# Fitting a nanobody to a bacterial carrier domain

The target is a carrier domain-containing protein from Betaproteobacteria, and the sequence used here may be just one domain of it. Its binding site combines a largely hydrophobic helical surface with a loop rich in aspartate and phenylalanine. The binder is a 126-residue nanobody.

Target sequence: MDAGAKQKLREFLKESLGKLGDHKDFSDSDSIFISGRLDSFSMMNLIMYLEESCGVDFSDFDFDVDLVDSVNDIEALVDSRR

Starting nanobody: QVQLVESGGGLVQAGDSLRLSCAASGRSISNIDIGWFRQALGKEREFVAVISSDGSETYYTDSVKGRFTISRDNAKNTVYLQMNSLKPEDTAVYYCARLMIPFSEDSLNPQFYRYWGQGTQVTVSS

Predicted starting complex, target first:
């Protein structure tokens, strides 16, 4: 995942948090779902974002929340599914 | 992409049984959670049942509990909906779809599903 795509991912997550009233900063290693900062609607939107913007195919993939729980987790997932 | 296809619908009498199948072509469904929904004429699509990828967890809408059983045979790459004691109120197009989020109480909500099949009609006459 290149630096530009990673920055767009951070902005997407910041926007998702903001829609839920969460304006606290986060690092690339911070938990965003298990911590309760984002919800199931946000997770579905993230999945659709990754399919549309990163070209990832999730049609036969078993989602686990810990696979997308931080920017670093999402980057690793995207890189493994390209 | 996984393509889901429903089959097994038909016209039956009240009290009869039917078994619906949800099958995939090209890819295994053994790693995905599958739900059944139905849509009666003039109504919104409503949740019927969902089964986890390993078959260990199931949920049913209240109106079908005790009458419908969701199951899976991963060796045959198929999920089933066994519908017993059918009522006219069960008349609908039945759809299967993949749950896109972890198995939870939100599994009842159609917005968390993708890869919807084309549907199979079930008609229960009185």
């Amino acid at each position: 995942m290149d630096a530009g795509a990673k920055q767009k991912l951070r902005e997407f997550l910041k926007e998702s948090l903001g829609k839920l009233g969460d304006h606290k900063d986060f690092s690339d290693s911070d938990s965003i779902f298990i911590s309760g900062r984002l919800d199931s609607f946000s997770m579905m939107n993230l999945i659709m974002y990754l399919e549309e913007s990163c070209g990832v195919d999730f049609s036969d993939f078993d989602f686990d929340v810990d696979l997308v729980d931080s920017v670093n987790d999402i980057e690793a997932l995207v890189d493994s599914r390209r | 992409q996984v393509q889901l296809v429903e089959s097994g619908g038909g016209l039956v009498q009240a009290g009869d049984s039917l078994r619906l199948s949800c099958a995939a072509s090209g890819r295994s469904i053994s790693n995905i959670d599958i739900g059944w929904f139905r849509q009666a004429l003039g109504k919104e699509r409503e949740f019927v049942a969902v089964i986890s990828s390993d078959g260990s967890e199931t949920y049913y809408t209240d109106s079908v509990k005790g009458r419908f059983t969701i199951s899976r045979d991963n060796a045959k790459n198929t999920v089933y909906l066994q519908m017993n004691s059918l009522k006219p109120e069960d008349t609908a197009v039945y759809y299967c779809a993949r749950l896109m989020i972890p198995f939870s109480e939100d599994s009842l909500n159609p917005q968390f599903y993708r890869y919807w099949g084309q549907g199979t009609q079930v008609t229960v006459s009185s």

Numbering runs sequentially along each chain and follows no antibody scheme. On the target, Ser40, Phe41, Met43, Met44, Ile47 and Val65 lie in helices, while the loop runs from Phe58 to Asp64. The nanobody starts out touching the target mainly through its first and third binding loops, CDR1 and CDR3.

All structures and binding outcomes here are computed, and none has been measured. Each design makes one replacement in the working design, meaning the best sequence so far.

## 1. M100L

After M100L, how does the binder compare with the starting sequence?

Result: It is predicted to bind worse.

In CDR3, the binder's Met100 rests against target Met44. Leucine is similarly hydrophobic but branched and less flexible, so it may fit that surface less well. The variant has no reliable modelled placement to check this against, and Met100 stays.

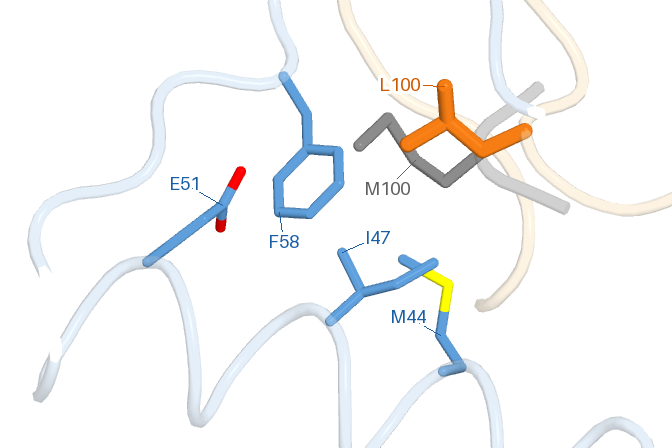
M100L with target Met44, Ile47, Glu51 and Phe58, showing the old side chain in gray, the new one in orange and the target's residues in blue. In every panel, a dashed line is a polar contact in that particular model; the description keeps to bonds found in a majority of the models.

## 2. R98Y

Where does R98Y land relative to the working design?

Result: Below it in predicted binding.

Arg98, at the start of CDR3, hydrogen-bonds to the target backbone at Phe58, Ser59 and Phe61. Arginine can donate hydrogen bonds in several directions, which tyrosine's single hydroxyl cannot match. That probably explains the drop, though how the tyrosine variant sits is uncertain. Arg98 is kept.

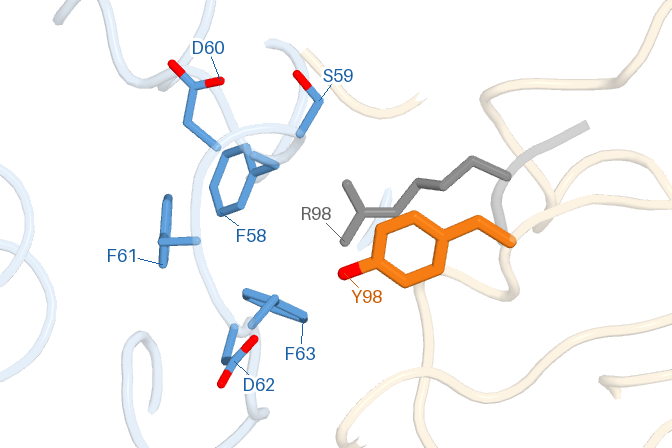
R98Y with the target loop from Phe58 to Phe63.

## 3. Y115L

Is Y115L worse at binding than the working design?

Result: Yes, it is predicted to be worse.

Tyr115, at the far end of CDR3, hydrogen-bonds to target Glu51 and lies against target Ser59. Leucine has neither the hydroxyl nor the flat ring, and either loss could matter at this stage. No dependable complex emerges for the variant, and tyrosine remains.

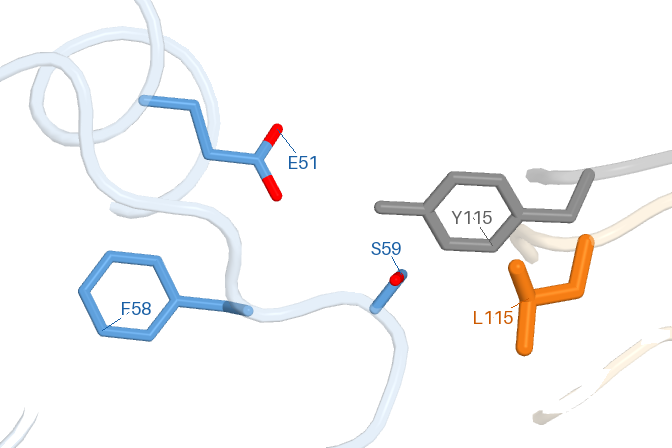
Y115L with target Glu51, Phe58 and Ser59.

## 4. R114H

Is R114H worth synthesizing for tighter binding?

Result: No, it is expected to bind worse.

The binder's Arg114, also in CDR3, leans on target Met44 and forms a salt bridge with target Glu51. Histidine is shorter and mostly uncharged at neutral pH, so it plausibly cannot do both jobs. Its own contacts are unresolved, and the replacement is dropped.

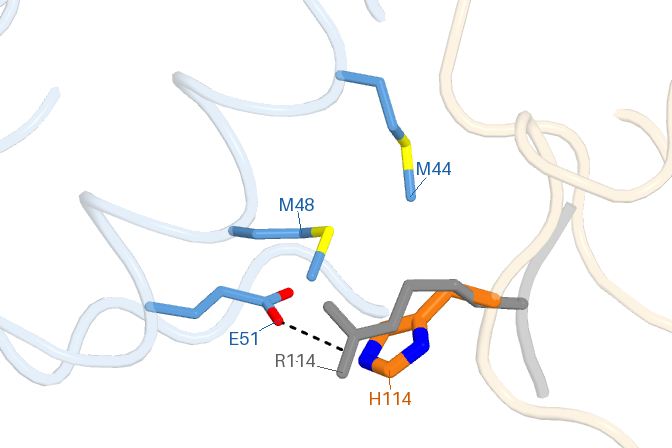
R114H with target Met44, Met48 and Glu51.

## 5. D106R

Should we worry that D106R might harm binding?

Result: Yes, binding is predicted to weaken.

Asp106 in CDR3 sits against target Ser40 and hydrogen-bonds to it. A compact carboxylate is a natural partner for serine, whereas arginine is much longer and oppositely charged. The variant cannot be placed with confidence, so either size or charge could be responsible. Asp106 stays.

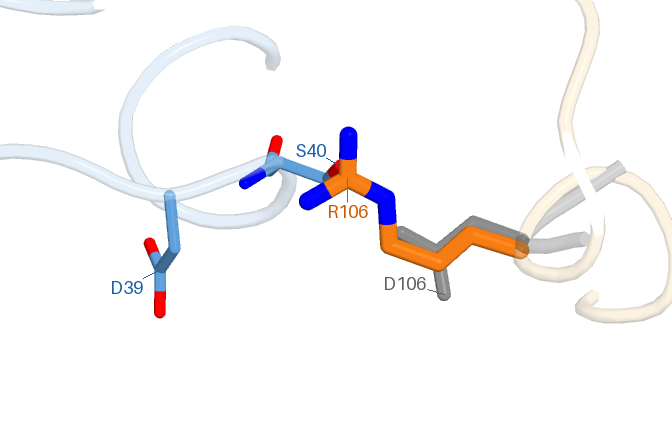
D106R laid onto the earlier design's pose, with target Asp39 and Ser40.

## 6. D33R

Does D33R make the binder stickier to the target?

Result: Yes, it is predicted to be far stickier.

Asp33 in CDR1 puts a negative charge close to the target's negative Asp62. Arginine turns that pairing into a salt bridge, nestles against Asp62 and makes a backbone hydrogen bond with it. It also hydrogen-bonds to the backbone of target Phe63.

Other binder residues respond: Ile32 now touches Asp62, and Arg98 gains a salt bridge to it, while Tyr115 lets go of target Glu51 and Ser59. Trading repulsion for attraction at the acidic loop seems to outweigh that loss easily. D33R joins the working design.

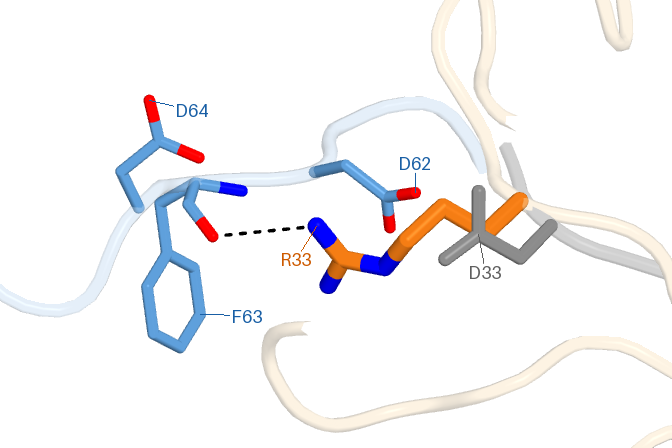
D33R with target Asp62, Phe63 and Asp64.

## 7. L99E

With L99E added, how does the binder compare with the working design?

Result: Its predicted binding is far worse.

Leu99 in CDR3 only grazes target Asp62, and glutamate makes no lasting target contact. Elsewhere, binder Arg27 loses a hydrogen bond to target Ser59 and binder Ile32 parts from Asp62, although Tyr115 recovers its earlier contacts. A negative charge near the acidic loop may be unwelcome, or leucine may help hold CDR3 in shape. Leu99 is retained.

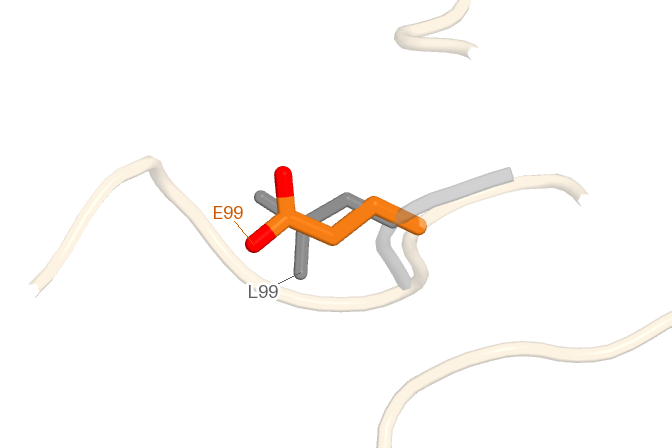
L99E, with no target residue close enough to draw.

## 8. F112G

Where does F112G fall relative to the working design?

Result: Far below it in computed binding.

The ring of Phe112 in CDR3 covers target Ser40, Phe41 and Met44. Glycine removes the side chain and loosens the backbone, which probably leaves this greasy patch exposed. The variant yields no trustworthy bound structure, and Phe112 stays.

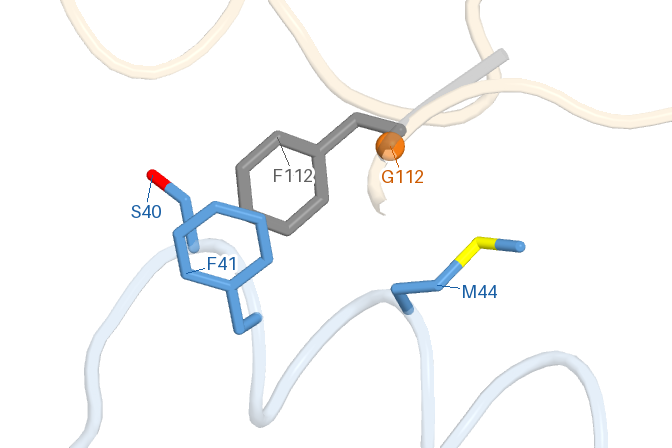
F112G with target Ser40, Phe41 and Met44.

## 9. Q111N

Is Q111N a weaker binder than the working design?

Result: No, the two are predicted to be about equivalent.

Gln111 in CDR3 lies against target Phe41. The shorter asparagine only brushes Phe41 and Met44. Loosening the contact costs little, which suggests that a polar amide gains little from this hydrophobic surface anyway. The working design is unchanged.

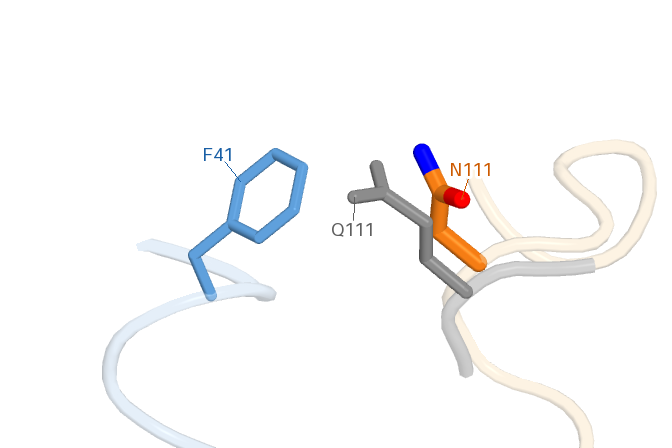
Q111N with target Phe41.

## 10. I32L

If the goal is tighter binding, is I32L worth making?

Result: Likely yes, since predicted binding improves.

Ile32 in CDR1 sits against target Asp60, Phe61 and Asp62, and leucine touches the same residues. The contacts alone don't explain the gain, though moving the side chain's branch point may give a more comfortable fit. I32L is carried forward alongside D33R.

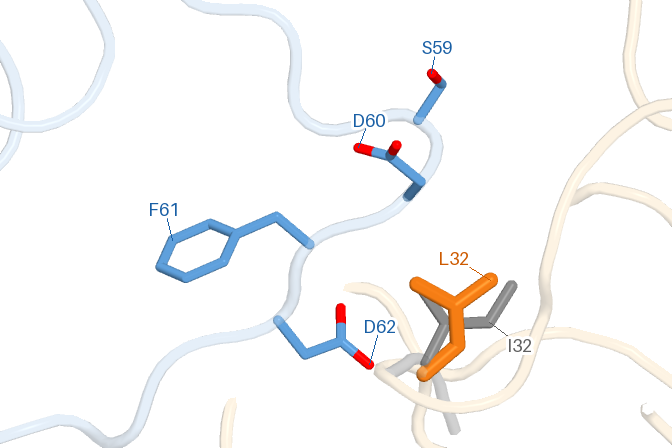
I32L with target Ser59, Asp60, Phe61 and Asp62.

## 11. F103I

Is there reason to fear that F103I damages binding?

Result: No, modelled binding stays about the same.

Although position 103 belongs to CDR3, neither phenylalanine nor isoleucine keeps in contact with the target. The aromatic ring appears dispensable, but removing it brings no advantage, so Phe103 remains.

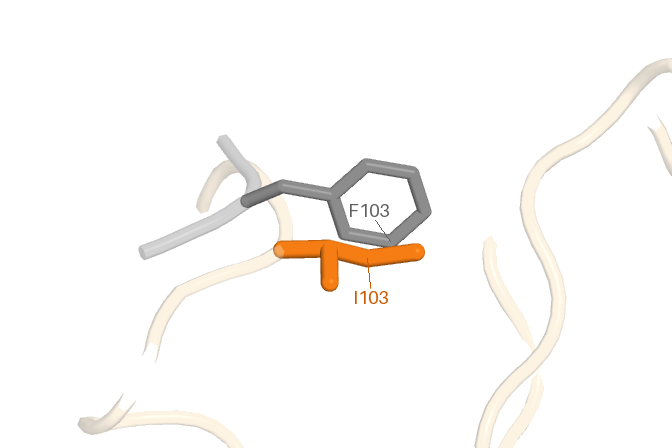
F103I, with no target residue near enough to show.

## 12. Q111W

Does Q111W make the binder grip the target more tightly?

Result: Yes, a tighter grip is predicted.

Where the binder's Gln111 rests only on target Phe41, tryptophan lies across both Phe41 and Met44. Its broad ring probably buries hydrophobic surface that neither glutamine nor asparagine covers well, which would also explain why those two perform alike. Q111W enters the working design.

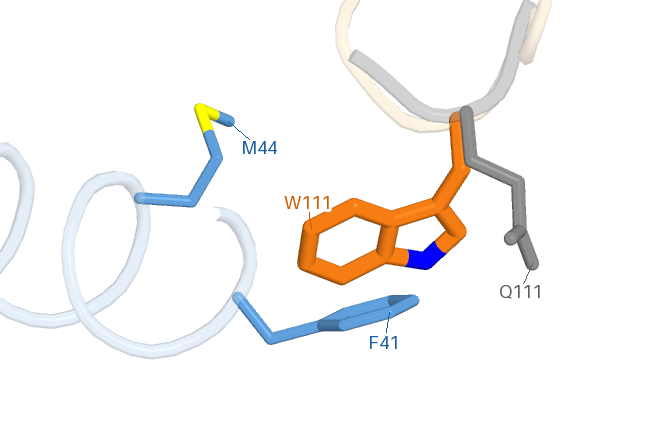
Q111W with target Phe41 and Met44.

## 13. L99I

Following L99I, how does binding compare with that of the working design?

Result: It is predicted to be far worse.

Leucine and isoleucine both just skim target Asp62. The variant even gains salt bridges, from binder Arg27 to target Asp60 and from binder Arg114 to target Glu51, so the contacts do not account for the loss.

Because glutamate and isoleucine both fare so poorly, charge cannot be the whole story at position 99. Leucine's particular shape may support the conformation of CDR3, and it stays.

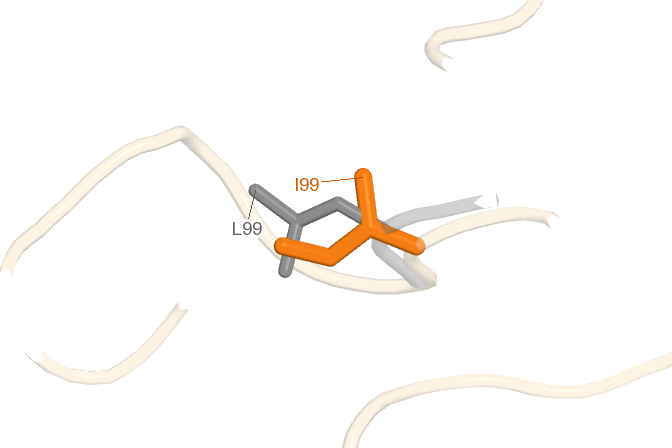
L99I, with no target residue within drawing range.

## 14. L108R

Where does L108R stand against the working design?

Result: On par in predicted binding.

Neither leucine nor arginine at this CDR3 position engages the target steadily. Extra positive charge seems to offer little without an acidic partner like the one binder Arg33 has. The replacement is not kept.

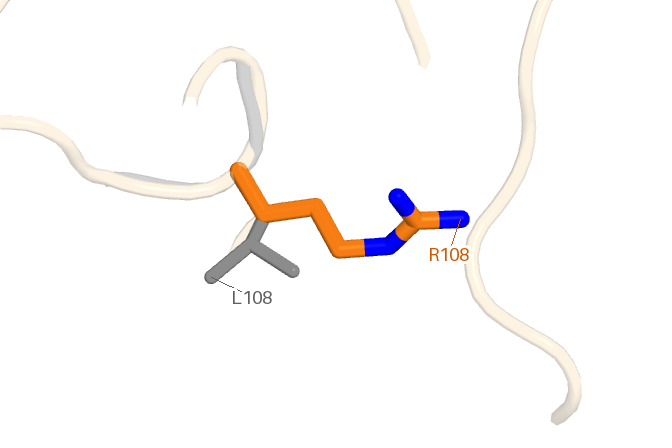
L108R, with no target residue close enough to appear.

## 15. S52D

Does S52D bind worse than the working design?

Result: No, its computed binding is comparable.

Ser52 lies in the binder's CDR2 and has no persistent target contact, and the same holds for aspartate. The negative charge is presumably tolerated because it stays clear of the target's acidic loop. Ser52 remains.

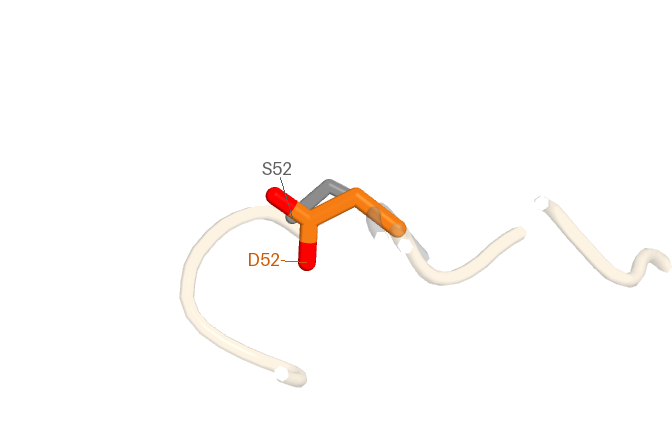
S52D, with no target residue near enough to draw.

## 16. N31K

Would N31K be worth synthesizing for higher affinity?

Result: Probably not, as predicted binding looks unchanged.

Asn31 in CDR1 lightly touches target Asp60 and Asp62. With lysine there, a hydrogen bond forms between its backbone and that of Asp62. That bond does not use lysine's charge and no salt bridge appears, which may explain the flat outcome. Asn31 is kept.

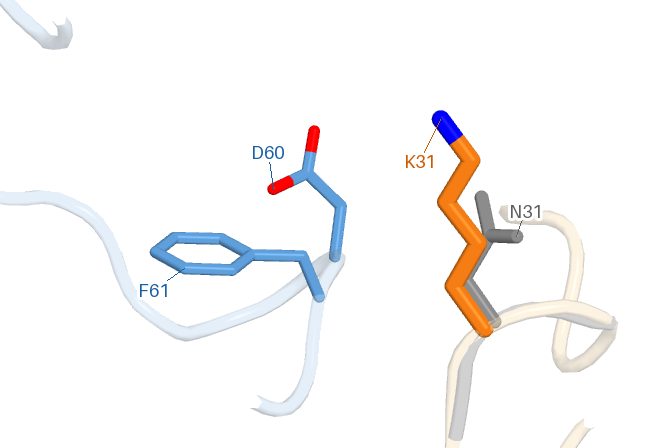
N31K with target Asp60 and Phe61.

## The final design

The best design overall is I32L/D33R/Q111W. It is predicted to bind far better than the starting nanobody, and its interface is modelled with confidence.

Final sequence: QVQLVESGGGLVQAGDSLRLSCAASGRSISNLRIGWFRQALGKEREFVAVISSDGSETYYTDSVKGRFTISRDNAKNTVYLQMNSLKPEDTAVYYCARLMIPFSEDSLNPWFYRYWGQGTQVTVSS

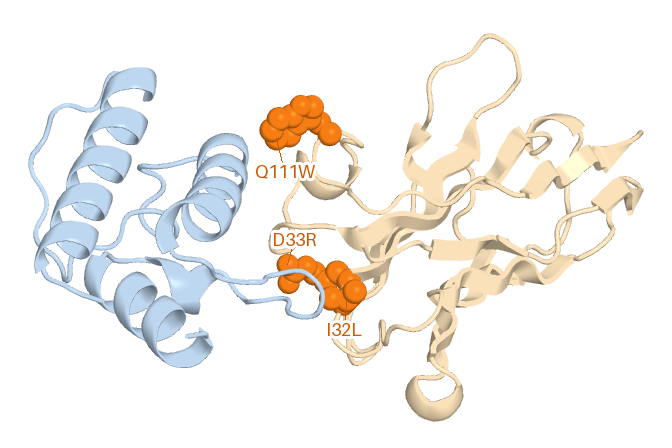
The whole final complex, with the target in pale blue, the binder in pale orange and the side chains of I32L/D33R/Q111W as orange spheres.

## What this target wants

At the acidic loop, the predictions favor well-placed positive charge. Binder Arg33 and Arg98 both form salt bridges with target Asp62 and hydrogen-bond to the loop's backbone. Beside them, leucine is preferred to isoleucine at binder position 32, and binder Arg27 hydrogen-bonds to target Ser59.

On the helical surface, they favor large aromatic side chains at binder positions 111 and 112, covering target Phe41 and Met44. The binder's Met100, Ile101 and Pro102 extend the hydrophobic contact across target Met43 and Met44, though the latter two binder positions are untested. Binder Asp106 supplies a short polar partner for target Ser40.

The predictions argue against an acidic side chain facing target Asp62, against stripping the ring from binder Phe112, and against assuming that similar hydrophobic residues are interchangeable. Binder Met100 is best left alone, as is Leu99 despite its faint contact. Replacing binder Arg114 or Tyr115 weakens predicted binding in the starting design, although neither is among the final design's main contacts. Charge added without a partner on the target brings no predicted gain.